The antibody covers a largely helical surface of the target, a MobA-like NTP transferase domain-containing protein from Clostridia. The patch is rich in arginine and glutamate and extends onto neighbouring strands and loops.

Target sequence: MRISFIYMASGFGSRFGSNKLLVPFKGKELYRHGLDCICQAAGELEKEGHQTEVLVVSQYEAILKQAERRGLLAVPNRFSGEGITASLRLGTSSASPESEALLFSVADQPYMSTPTLKEFIHGFRLSGKGMGCVCHQGRRGNPAVFSSFYRKELMGLRGDRGGSVIMKAHPGDVWTMEVPEEELKDIDRTEDLGAV

Starting antibody Fv: VH: QVQLQQSGPRLVRPSQTLSLTCAISGDSVTSVFSLWSWIRQSPSRGLEWLGRTVYRQRWHNKYAVSVESRITVNPDTSRNQFTLQLNSVTPEDTALYYCARWSASLANGGALDYWGQGTLVTVSS VL: QSALTQPASVSGSPGQSITISCTGTSSNLGEGDDVHWYQQHPDKAPKVLLYETSKRASGVSSRFSGSKSGNTASLTISGLQAEDQADYHCQSYDDNNNIVFGGGTKLTVL

Modelled complex:
Amino acid sequence: MRISFIYMASGFGSRFGSNKLLVPFKGKELYRHGLDCICQAAGELEKEGHQTEVLVVSQYEAILKQAERRGLLAVPNRFSGEGITASLRLGTSSASPESEALLFSVADQPYMSTPTLKEFIHGFRLSGKGMGCVCHQGRRGNPAVFSSFYRKELMGLRGDRGGSVIMKAHPGDVWTMEVPEEELKDIDRTEDLGAV
Amino acid sequence: QVQLQQSGPRLVRPSQTLSLTCAISGDSVTSVFSLWSWIRQSPSRGLEWLGRTVYRQRWHNKYAVSVESRITVNPDTSRNQFTLQLNSVTPEDTALYYCARWSASLANGGALDYWGQGTLVTVSS
Amino acid sequence: QSALTQPASVSGSPGQSITISCTGTSSNLGEGDDVHWYQQHPDKAPKVLLYETSKRASGVSSRFSGSKSGNTASLTISGLQAEDQADYHCQSYDDNNNIVFGGGTKLTVL
């Protein structure tokens, strides 16, 4: 399978008063946790015979430089103030036209594990569905994956509603995978960084 | 096991093009997490990164400012190799040339983890 | 525009600890920047020793450690041995986000 991983690192840290993605968390910057997980999963999937690419969408120069240093596709987001929809469109338009699946992840979720991410990708492939997302007790979240069949609908998104709009329009074509709550936890506030 | 095997001439005349080849085994030149690099070493300048290529939807090249007007790094997917071309060489281009892989893979982190054996190139009349 | 300054040489006796410094600027060795260290024996290619400031490459002895403070990275070799005699290179990134090496340090074990 040809897979584009689209790492959305454009979040605003309004509750932090600064860019939360660059704040140290458990020994490295917050954004590096999810990025390292995706890179590990992509590398393991390549050894299994899949073809992968990783895109990093951000307005922050430090994140874009790190993506470039790793040989990832650094996608500057000059419209980051327009919310998550701008990041989705930039990632979709920058992804290889040969990719069969587009997987979107958010940079403020540091707890997702590589085994869970790989299980999600394999389960999506076996589901026969055109879209998928993780969930916990009925609450859908990220990562989310879209067949390339949905590229036009992804490019048509407007406002600040993400890919959930497309999933709600095609409920019969959505696969979900239950994951532990702790793997979906995001970092929204300074106290979420903890004393570690 | 990744191995990088270099080949190419050891003597090049001034104003000619220096051309070196790096053959890859144990990895693919199209690996999405590997950057394929050229580095040279001389007593006066030490280790000097020259440039690299990487496959992301298409080939993306980046070169050191000092050589960017004269350098090309070319991948060859059919032979699983990549080449260095350095045009209009002078005696100051005399150096020991290495190819190397930069990998974002988990085992070695983000570093130049595999190097070729080195090729001493002399630029002289 | 060279970016990373190392001492040209360092020496020590077997069993001693030595430290090799690598000094840059806030743009290449600042708070969020990685530094890597390579060991090069005579007539051999460089070999990665430490990556991401302090992580040891596979098979590297725990006698090798790394740290960074301010704009200076340090490689420390404890329990110096004869086989540690080599050149040591630090590496980070320059203002164009290109790989840059320090000038190298020749370590002599007396």
């Amino acid at each position: 399978m040809r897979i584009s991983f689209i790492y959305m690192a454009s979040g605003f840290g309004s509750r932090f008063g600064s860019n939360k993605l660059l704040v140290p968390f458990k020994g490295k910057e917050l954004y590096r946790h999810g990025l390292d997980c995706i890179c590990q999963a992509a590398g393991e999937l390549e050894k299994e015979g899949h073809q992968t690419e990783v895109l990093v969408v951000s307005q922050y120069e430090a994140i874009l430089k790190q993506a470039e240093r790793r040989g990832l596709l650094a996608v500057p987001n000059r419209f980051s103030g327009e919310g998550i929809t701008a990041s989705l469109r930039l990632g979709t338009s920058s992804a290889s036209p040969e990719s069969e699946a587009l997987l979107f992840s958010v940079a403020d979720q540091p707890y997702m594990s590589t085994p869970t991410l790989k299980e999600f990708i394999h389960g999506f492939r076996l589901s026969g569905k055109g879209m998928g997302c993780v969930c916990h007790q009925g609450r859908r979240g990220n990562p989310a994956v879209f067949s390339s069949f949905y590229r036009k609908e992804l490019m048509g998104l407007r406002g600040d509603r993400g890919g959930s709009v497309i999933m709600k329009a095609h409920p019969g074509d959505v696969w979900t995978m239950e994951v532990p709550e702790e793997e979906l936890k995001d970092i929204d506030r300074t106290e979420d960084l903890g004393a570690v | 096991q990744v191995q990088l095997q270099q080949s190419g001439p050891r003597l090049v005349r001034p104003s000619q093009t220096l051309s070196l080849t790096c053959a890859i085994s144990g990895d693919s030149v199209t690996s999405v997490f590997s950057l394929w690099s050229w580095i040279r070493q001389s007593p006066s300048r030490g280790l000097e990164w020259l440039g690299r290529t990487v496959y992301r939807q298409r080939w993306h090249n980046k070169y050191a400012v000092s050589v960017e007007s004269r350098i090309t790094v070319n991948p060859d997917t059919s032979r699983n190799q990549f080449t260095l071309q350095l045009n209009s060489v002078t005696p100051e281009d005399t150096a020991l040339y290495y190819c190397a892989r930069w990998s974002a893979s988990l085992a070695n982190g983000g570093a130049l983890d595999y190097w070729g054996q080195g090729t001493l190139v002399t630029v002289s009349s | 525009q060279s970016a990373l300054t190392q001492p040209a040489s360092v020496s020590g006796s077997p069993g001693q600890s030595i430290t090799i410094s690598c000094t840059g600027t806030s743009s290449n060795l600042g708070e969020g920047d990685d530094v890597h260290w390579y060991q090069q024996h005579p007539d051999k290619a460089p070999k990665v020793l430490l990556y991401e400031t302090s992580k040891r490459a596979s098979g590297v002895s725990s006698r090798f450690s790394g740290s960074k403070s301010g704009n200076t990275a340090s490689l420390t070799i404890s329990g110096l041995q004869a086989e540690d005699q080599a050149d040591y290179h630090c590496q980070s990134y320059d203002d164009n986000n290109n790989i840059v090496f320090g000038g190298g340090t020749k370590l002599t074990v007396l």

All structures and binding effects described here are computed, not measured. Residues are numbered sequentially along each chain, not by an antibody scheme.

## Heavy-chain 57 and 102, light-chain 97

Are heavy-chain Gln57→Phe and Trp102→Glu, with light-chain Asn97→Asp, bad news for binding? Yes, the mutant is predicted to be far worse than the starting design.

Originally, Gln57 hydrogen-bonds to the backbone of target Ser94, Trp102 rests against target Arg69 and Arg70, and Asn97 hydrogen-bonds to target Glu68, Arg69 and the Lys65 backbone. The mutant cannot be placed reliably, so its contacts are unknown and no single swap can be blamed.

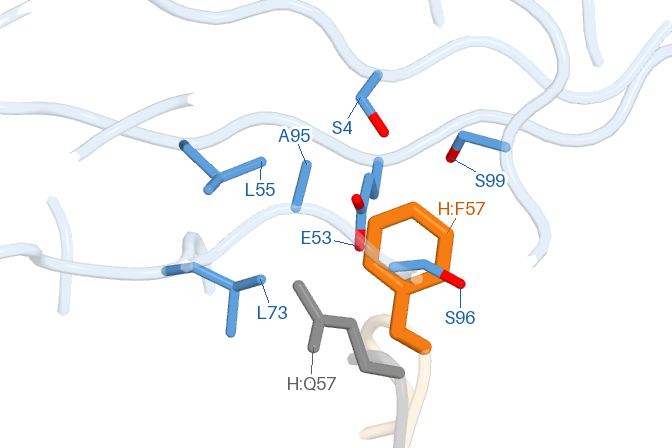
Heavy-chain Gln57→Phe, overlaid on the earlier pose, with the old side chain gray, the new one orange, and target residues including Glu53, Leu73 and Ser96 blue. The close-ups each come from a single predicted structure, whose polar contacts are dashed; the text goes by what most predictions agree on, which may be fewer bonds.

## Light-chain 34

Would light-chain Asp34→Ser disrupt binding? Yes, predicted binding is severely disrupted.

Asp34 forms a salt bridge with target Arg32. Serine, shorter and uncharged, finds no lasting partner, and the antibody shifts, taking heavy-chain Phe33 off target Ala42. The charge pair probably anchors the light chain.

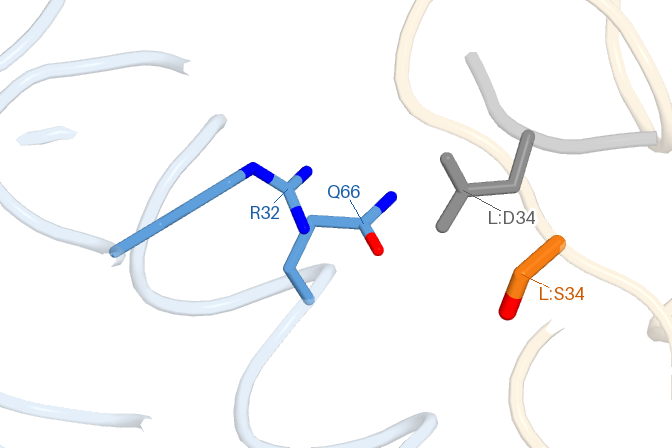
Light-chain Asp34→Ser with target Arg32 and Gln66.

## Heavy-chain 57

Does binding rise after heavy-chain Gln57→Tyr? No, it is predicted to stay about flat.

Tyrosine gives up the bond to the target's Ser94 backbone but bonds to its Ser99 and lies against its Arg2, Thr52, Glu53 and Ser96. The exchange seems even, and the starting design remains the running best.

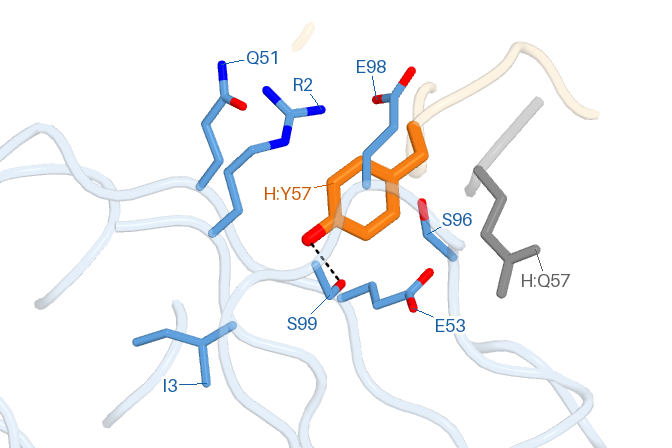
Heavy-chain Gln57→Tyr with target Arg2, Glu53, Ser96 and Ser99.

## Light-chain 93

Where does light-chain Tyr93→Phe stand relative to the running best? Ahead in predicted binding, so the swap is carried forward.

Both rings lie against target Arg69, but without the hydroxyl the pose shifts. Heavy-chain Ser31 and the Val32 backbone gain hydrogen bonds to target Glu46, while some packing against target Cys39 and Leu73 is lost. The benefit may come from this resettling, since the local partner is unchanged.

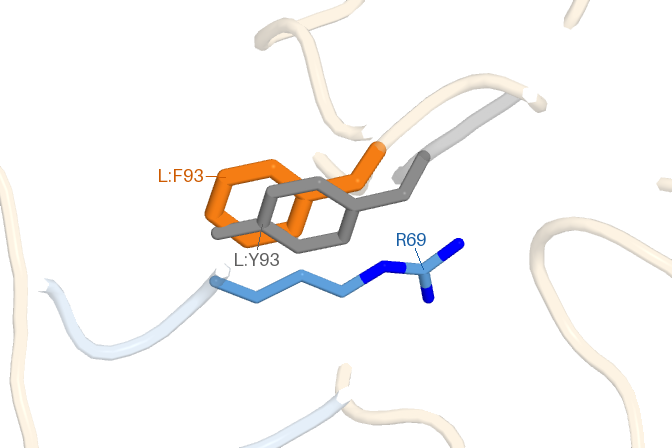
Light-chain Tyr93→Phe with target Arg69.

## Heavy-chain 32, 33 and 56

Do heavy-chain Val32→Thr, Phe33→Tyr and Arg56→Asn make a better, worse or equivalent binder? A better one, as modelled, and all three join the running best.

Thr32 hydrogen-bonds to target Glu46 and packs against it, where valine offered a backbone bond. Tyr33 keeps the ring contact with target Ala42 and Val54 and adds a hydrogen bond to target Thr52. Asn56 preserves arginine's bond to the target's Gly71 backbone. Elsewhere, heavy-chain Arg52 gains a salt bridge with target Glu68, though bonds to target Arg70 are lost. The new hydroxyls plausibly suit their polar neighbours, but no swap can be credited alone.

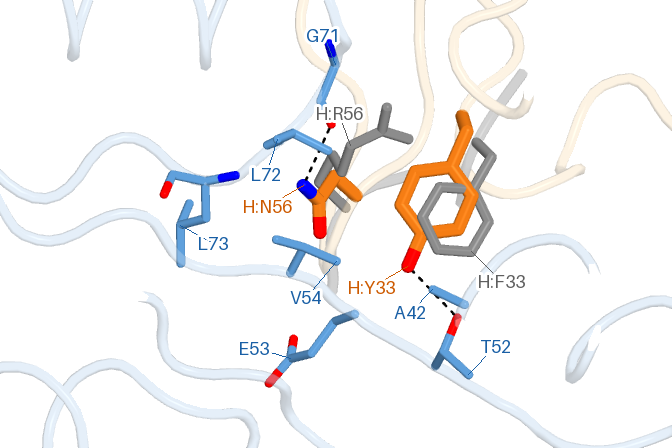
Heavy-chain Phe33→Tyr and Arg56→Asn with target Ala42, Thr52, Val54 and Gly71.

## Light-chain 32

Is light-chain Gly32→Tyr bad news for binding? No, the prediction is neither good nor bad, and glycine stays.

Glycine's backbone hydrogen bond to target Arg32 gives way to ring packing against target Leu22 and Ala62. Light-chain Asp33 gains a salt bridge to target Arg69 while heavy-chain Arg52 loses its bridge to target Glu68, so the changes may cancel.

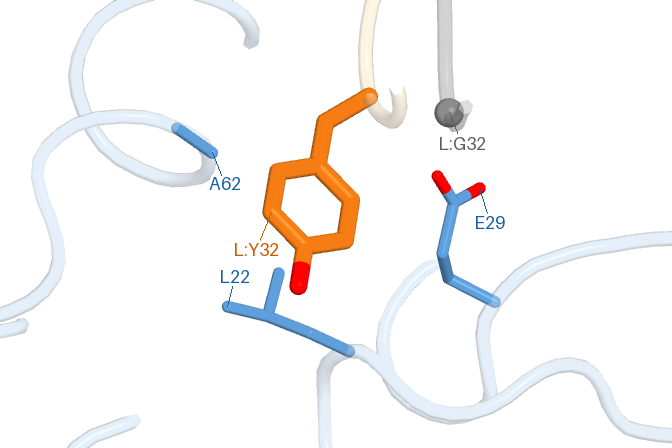
Light-chain Gly32→Tyr with target Leu22, Glu29 and Ala62.

## Heavy-chain 52, light-chain 32 and 97

Would heavy-chain Arg52→Lys, with light-chain Gly32→Glu and Asn97→Asp, disrupt binding? Yes, computed binding suffers greatly.

Lys52 only grazes target Glu68, which arginine bridged, and Glu32 brings negative charge close to target Glu29. Asp97 forms a salt bridge with target Arg69 but loses the bonds to target Glu68 and the Lys65 backbone, probably because it lacks asparagine's hydrogen-bond donor. Any of these could contribute.

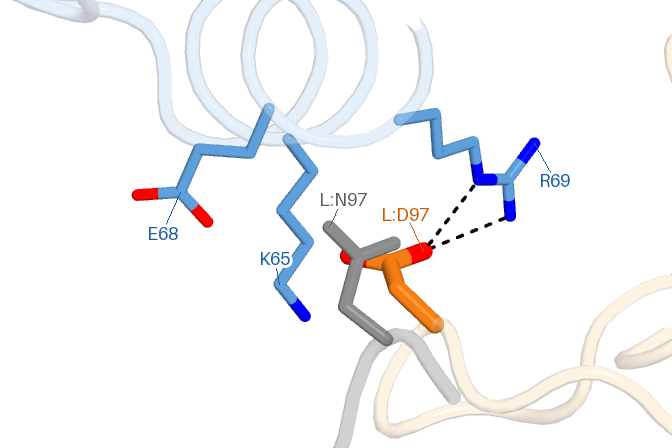
Light-chain Asn97→Asp with target Lys65, Glu68 and Arg69.

## Heavy-chain 107, light-chain 52 and 97

Does binding rise after heavy-chain Ala107→Ile with light-chain Glu52→Ala and Asn97→Gln? No, it is predicted to fall.

The first two positions make little or no target contact before or after. Gln97 still bonds to target Arg69, but not to target Glu68 or the Lys65 backbone, and the heavy-chain Arg52 salt bridge disappears. The longer amide may fit poorly, though this mutant does not isolate it.

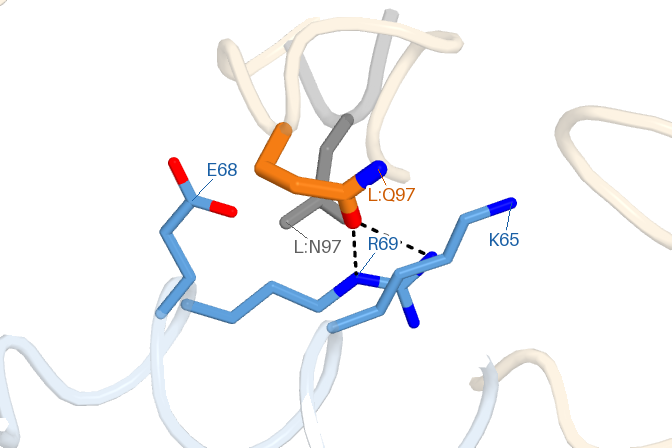
Light-chain Asn97→Gln with target Lys65, Glu68 and Arg69.

## Light-chain 97

Where does light-chain Asn97→Trp stand against the running best? Far behind in predicted binding.

Tryptophan spreads over target Leu64, Lys65, Glu68, Ala74 and Pro76 but makes none of asparagine's hydrogen bonds. The antibody moves, and heavy-chain Gln57 loses its bonds to target Glu53 and Ser94. Bulk seems a poor substitute for a compact polar fit.

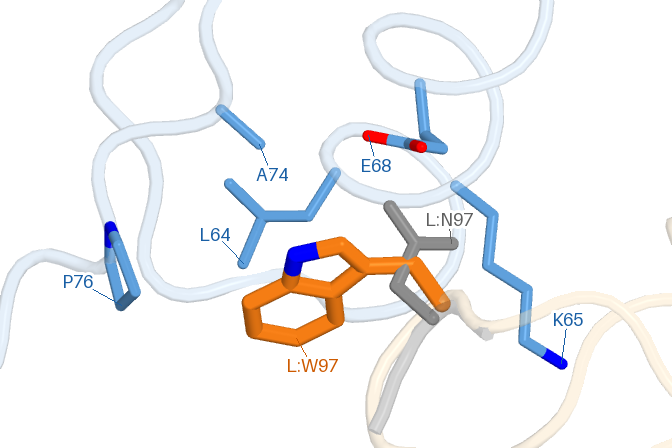
Light-chain Asn97→Trp, with the old binder overlaid on the new pose, beside target Leu64, Lys65, Glu68, Ala74 and Pro76.

## A larger ring at light-chain 93

Is light-chain Phe93→Trp better, worse or equivalent for binding? Roughly equivalent in the prediction, so phenylalanine stays.

Tryptophan lies against target Arg69 as phenylalanine does, with no other contact changing. Either flat ring apparently suits the arginine.

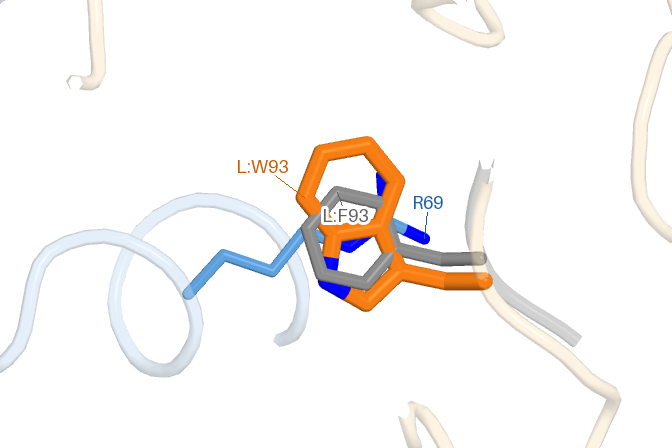
Light-chain Phe93→Trp with target Arg69.

## A branched side chain at light-chain 93

Is light-chain Phe93→Val bad news? Yes, binding is expected to weaken.

Valine still touches target Arg69, but heavy-chain Leu35 leaves target Gly71, and heavy-chain Arg52 and Lys62 leave target Glu68. A broad ring may support the neighbouring interface in a way that a small branched group cannot.

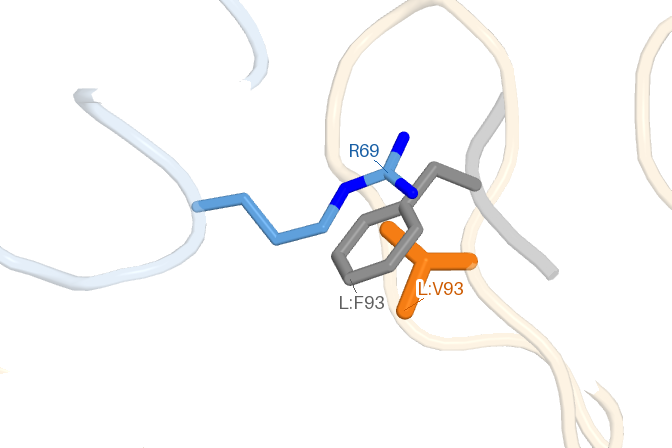
Light-chain Phe93→Val with target Arg69.

## Heavy-chain 32

Would heavy-chain Thr32→His disrupt binding? Yes, modelled binding weakens.

Histidine bonds to the backbone of target Thr52 and gives up threonine's hydrogen bond and packing with target Glu46. Heavy-chain Tyr33 now touches that glutamate, but apparently does not make up the loss.

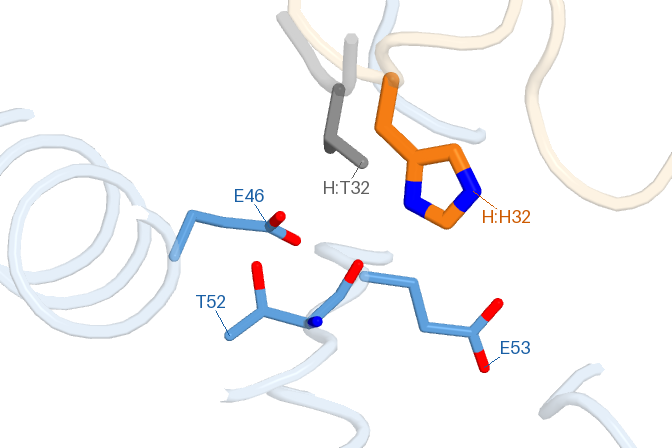
Heavy-chain Thr32→His with target Glu46, Thr52 and Glu53.

## Heavy-chain 54

Does binding rise after heavy-chain Val54→Leu? No, it is computed to stay about level, and valine is kept.

Leucine reaches far enough to pack against target Gly71, which valine only brushes. That extra contact seems to count for little.

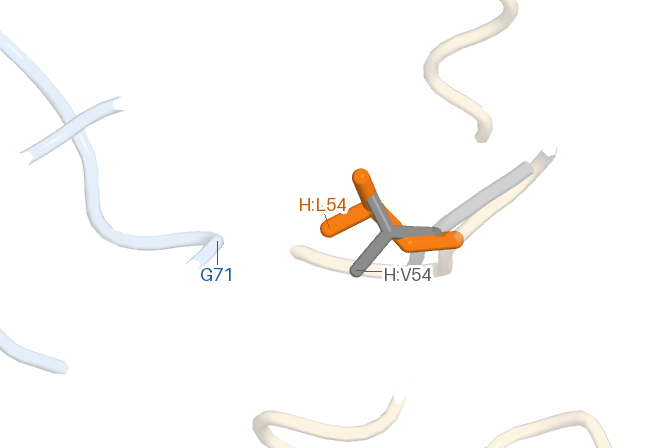
Heavy-chain Val54→Leu with target Gly71.

## Heavy-chain 32 and 109, light-chain 34

Where do heavy-chain Thr32→Asn and Gly109→Ala, with light-chain Asp34→Gln, leave the antibody? Far behind the running best in predicted binding.

Asn32 still touches target Glu46 but moves its hydrogen bonding to target Thr52, while position 109 remains marginal. Gln34 loses the salt bridge to target Arg32, and light-chain Gly32 loses its bond to that arginine too. This echoes Asp34→Ser and suggests that the missing charge matters, although the other swaps may contribute.

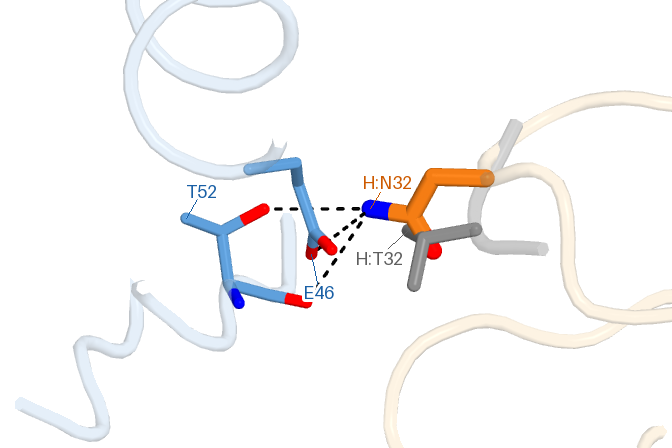
Heavy-chain Thr32→Asn with target Glu46 and Thr52.

## The resulting design

The overall best carries light-chain Tyr93→Phe and heavy-chain Val32→Thr, Phe33→Tyr and Arg56→Asn. It is predicted to bind far better than the starting design, with a confidently modelled interface.

Final sequence: VH: QVQLQQSGPRLVRPSQTLSLTCAISGDSVTSTYSLWSWIRQSPSRGLEWLGRTVYNQRWHNKYAVSVESRITVNPDTSRNQFTLQLNSVTPEDTALYYCARWSASLANGGALDYWGQGTLVTVSS VL: QSALTQPASVSGSPGQSITISCTGTSSNLGEGDDVHWYQQHPDKAPKVLLYETSKRASGVSSRFSGSKSGNTASLTISGLQAEDQADYHCQSFDDNNNIVFGGGTKLTVL

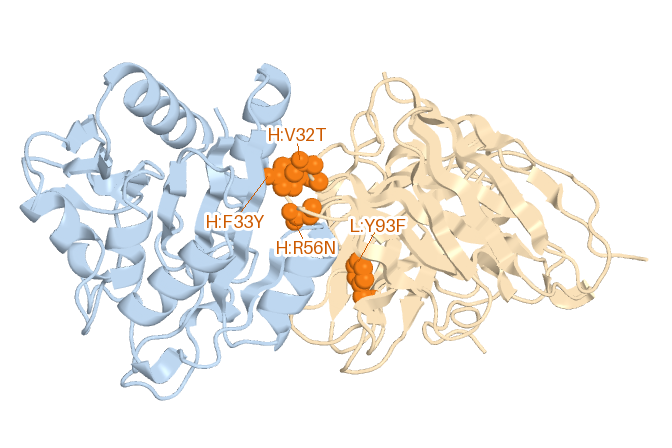
The whole final complex, with the target pale blue, the antibody pale orange and the side chains that differ from the start as orange spheres.

## What does this target want from a binder?

On the light chain, the predictions favor aspartate at 34 to pair with target Arg32, and asparagine at 97 to hydrogen-bond with target Lys65, Glu68 and Arg69. At light-chain 93 they favor phenylalanine or tryptophan against target Arg69.

On the heavy chain, they favor Thr32, Tyr33 and Asn56 as a set: a small hydroxyl side chain for target Glu46, a hydrogen-bonding ring for target Ala42, Thr52 and Val54, and an amide for the target's Gly71 backbone. Heavy-chain Arg52 pairs with target Glu68 and heavy-chain Trp102 bonds to the target's Arg69 backbone, though neither is tested alone.

Tyrosine at heavy-chain 57 or light-chain 32, and leucine at heavy-chain 54, are tolerated without predicted gain. The predictions argue against removing the charge at light-chain 34, shrinking light-chain 93 to valine, placing histidine at heavy-chain 32 or making light-chain 97 bulky. Less certainly, they also disfavor aspartate or glutamine at light-chain 97 and an acid beside target Glu29.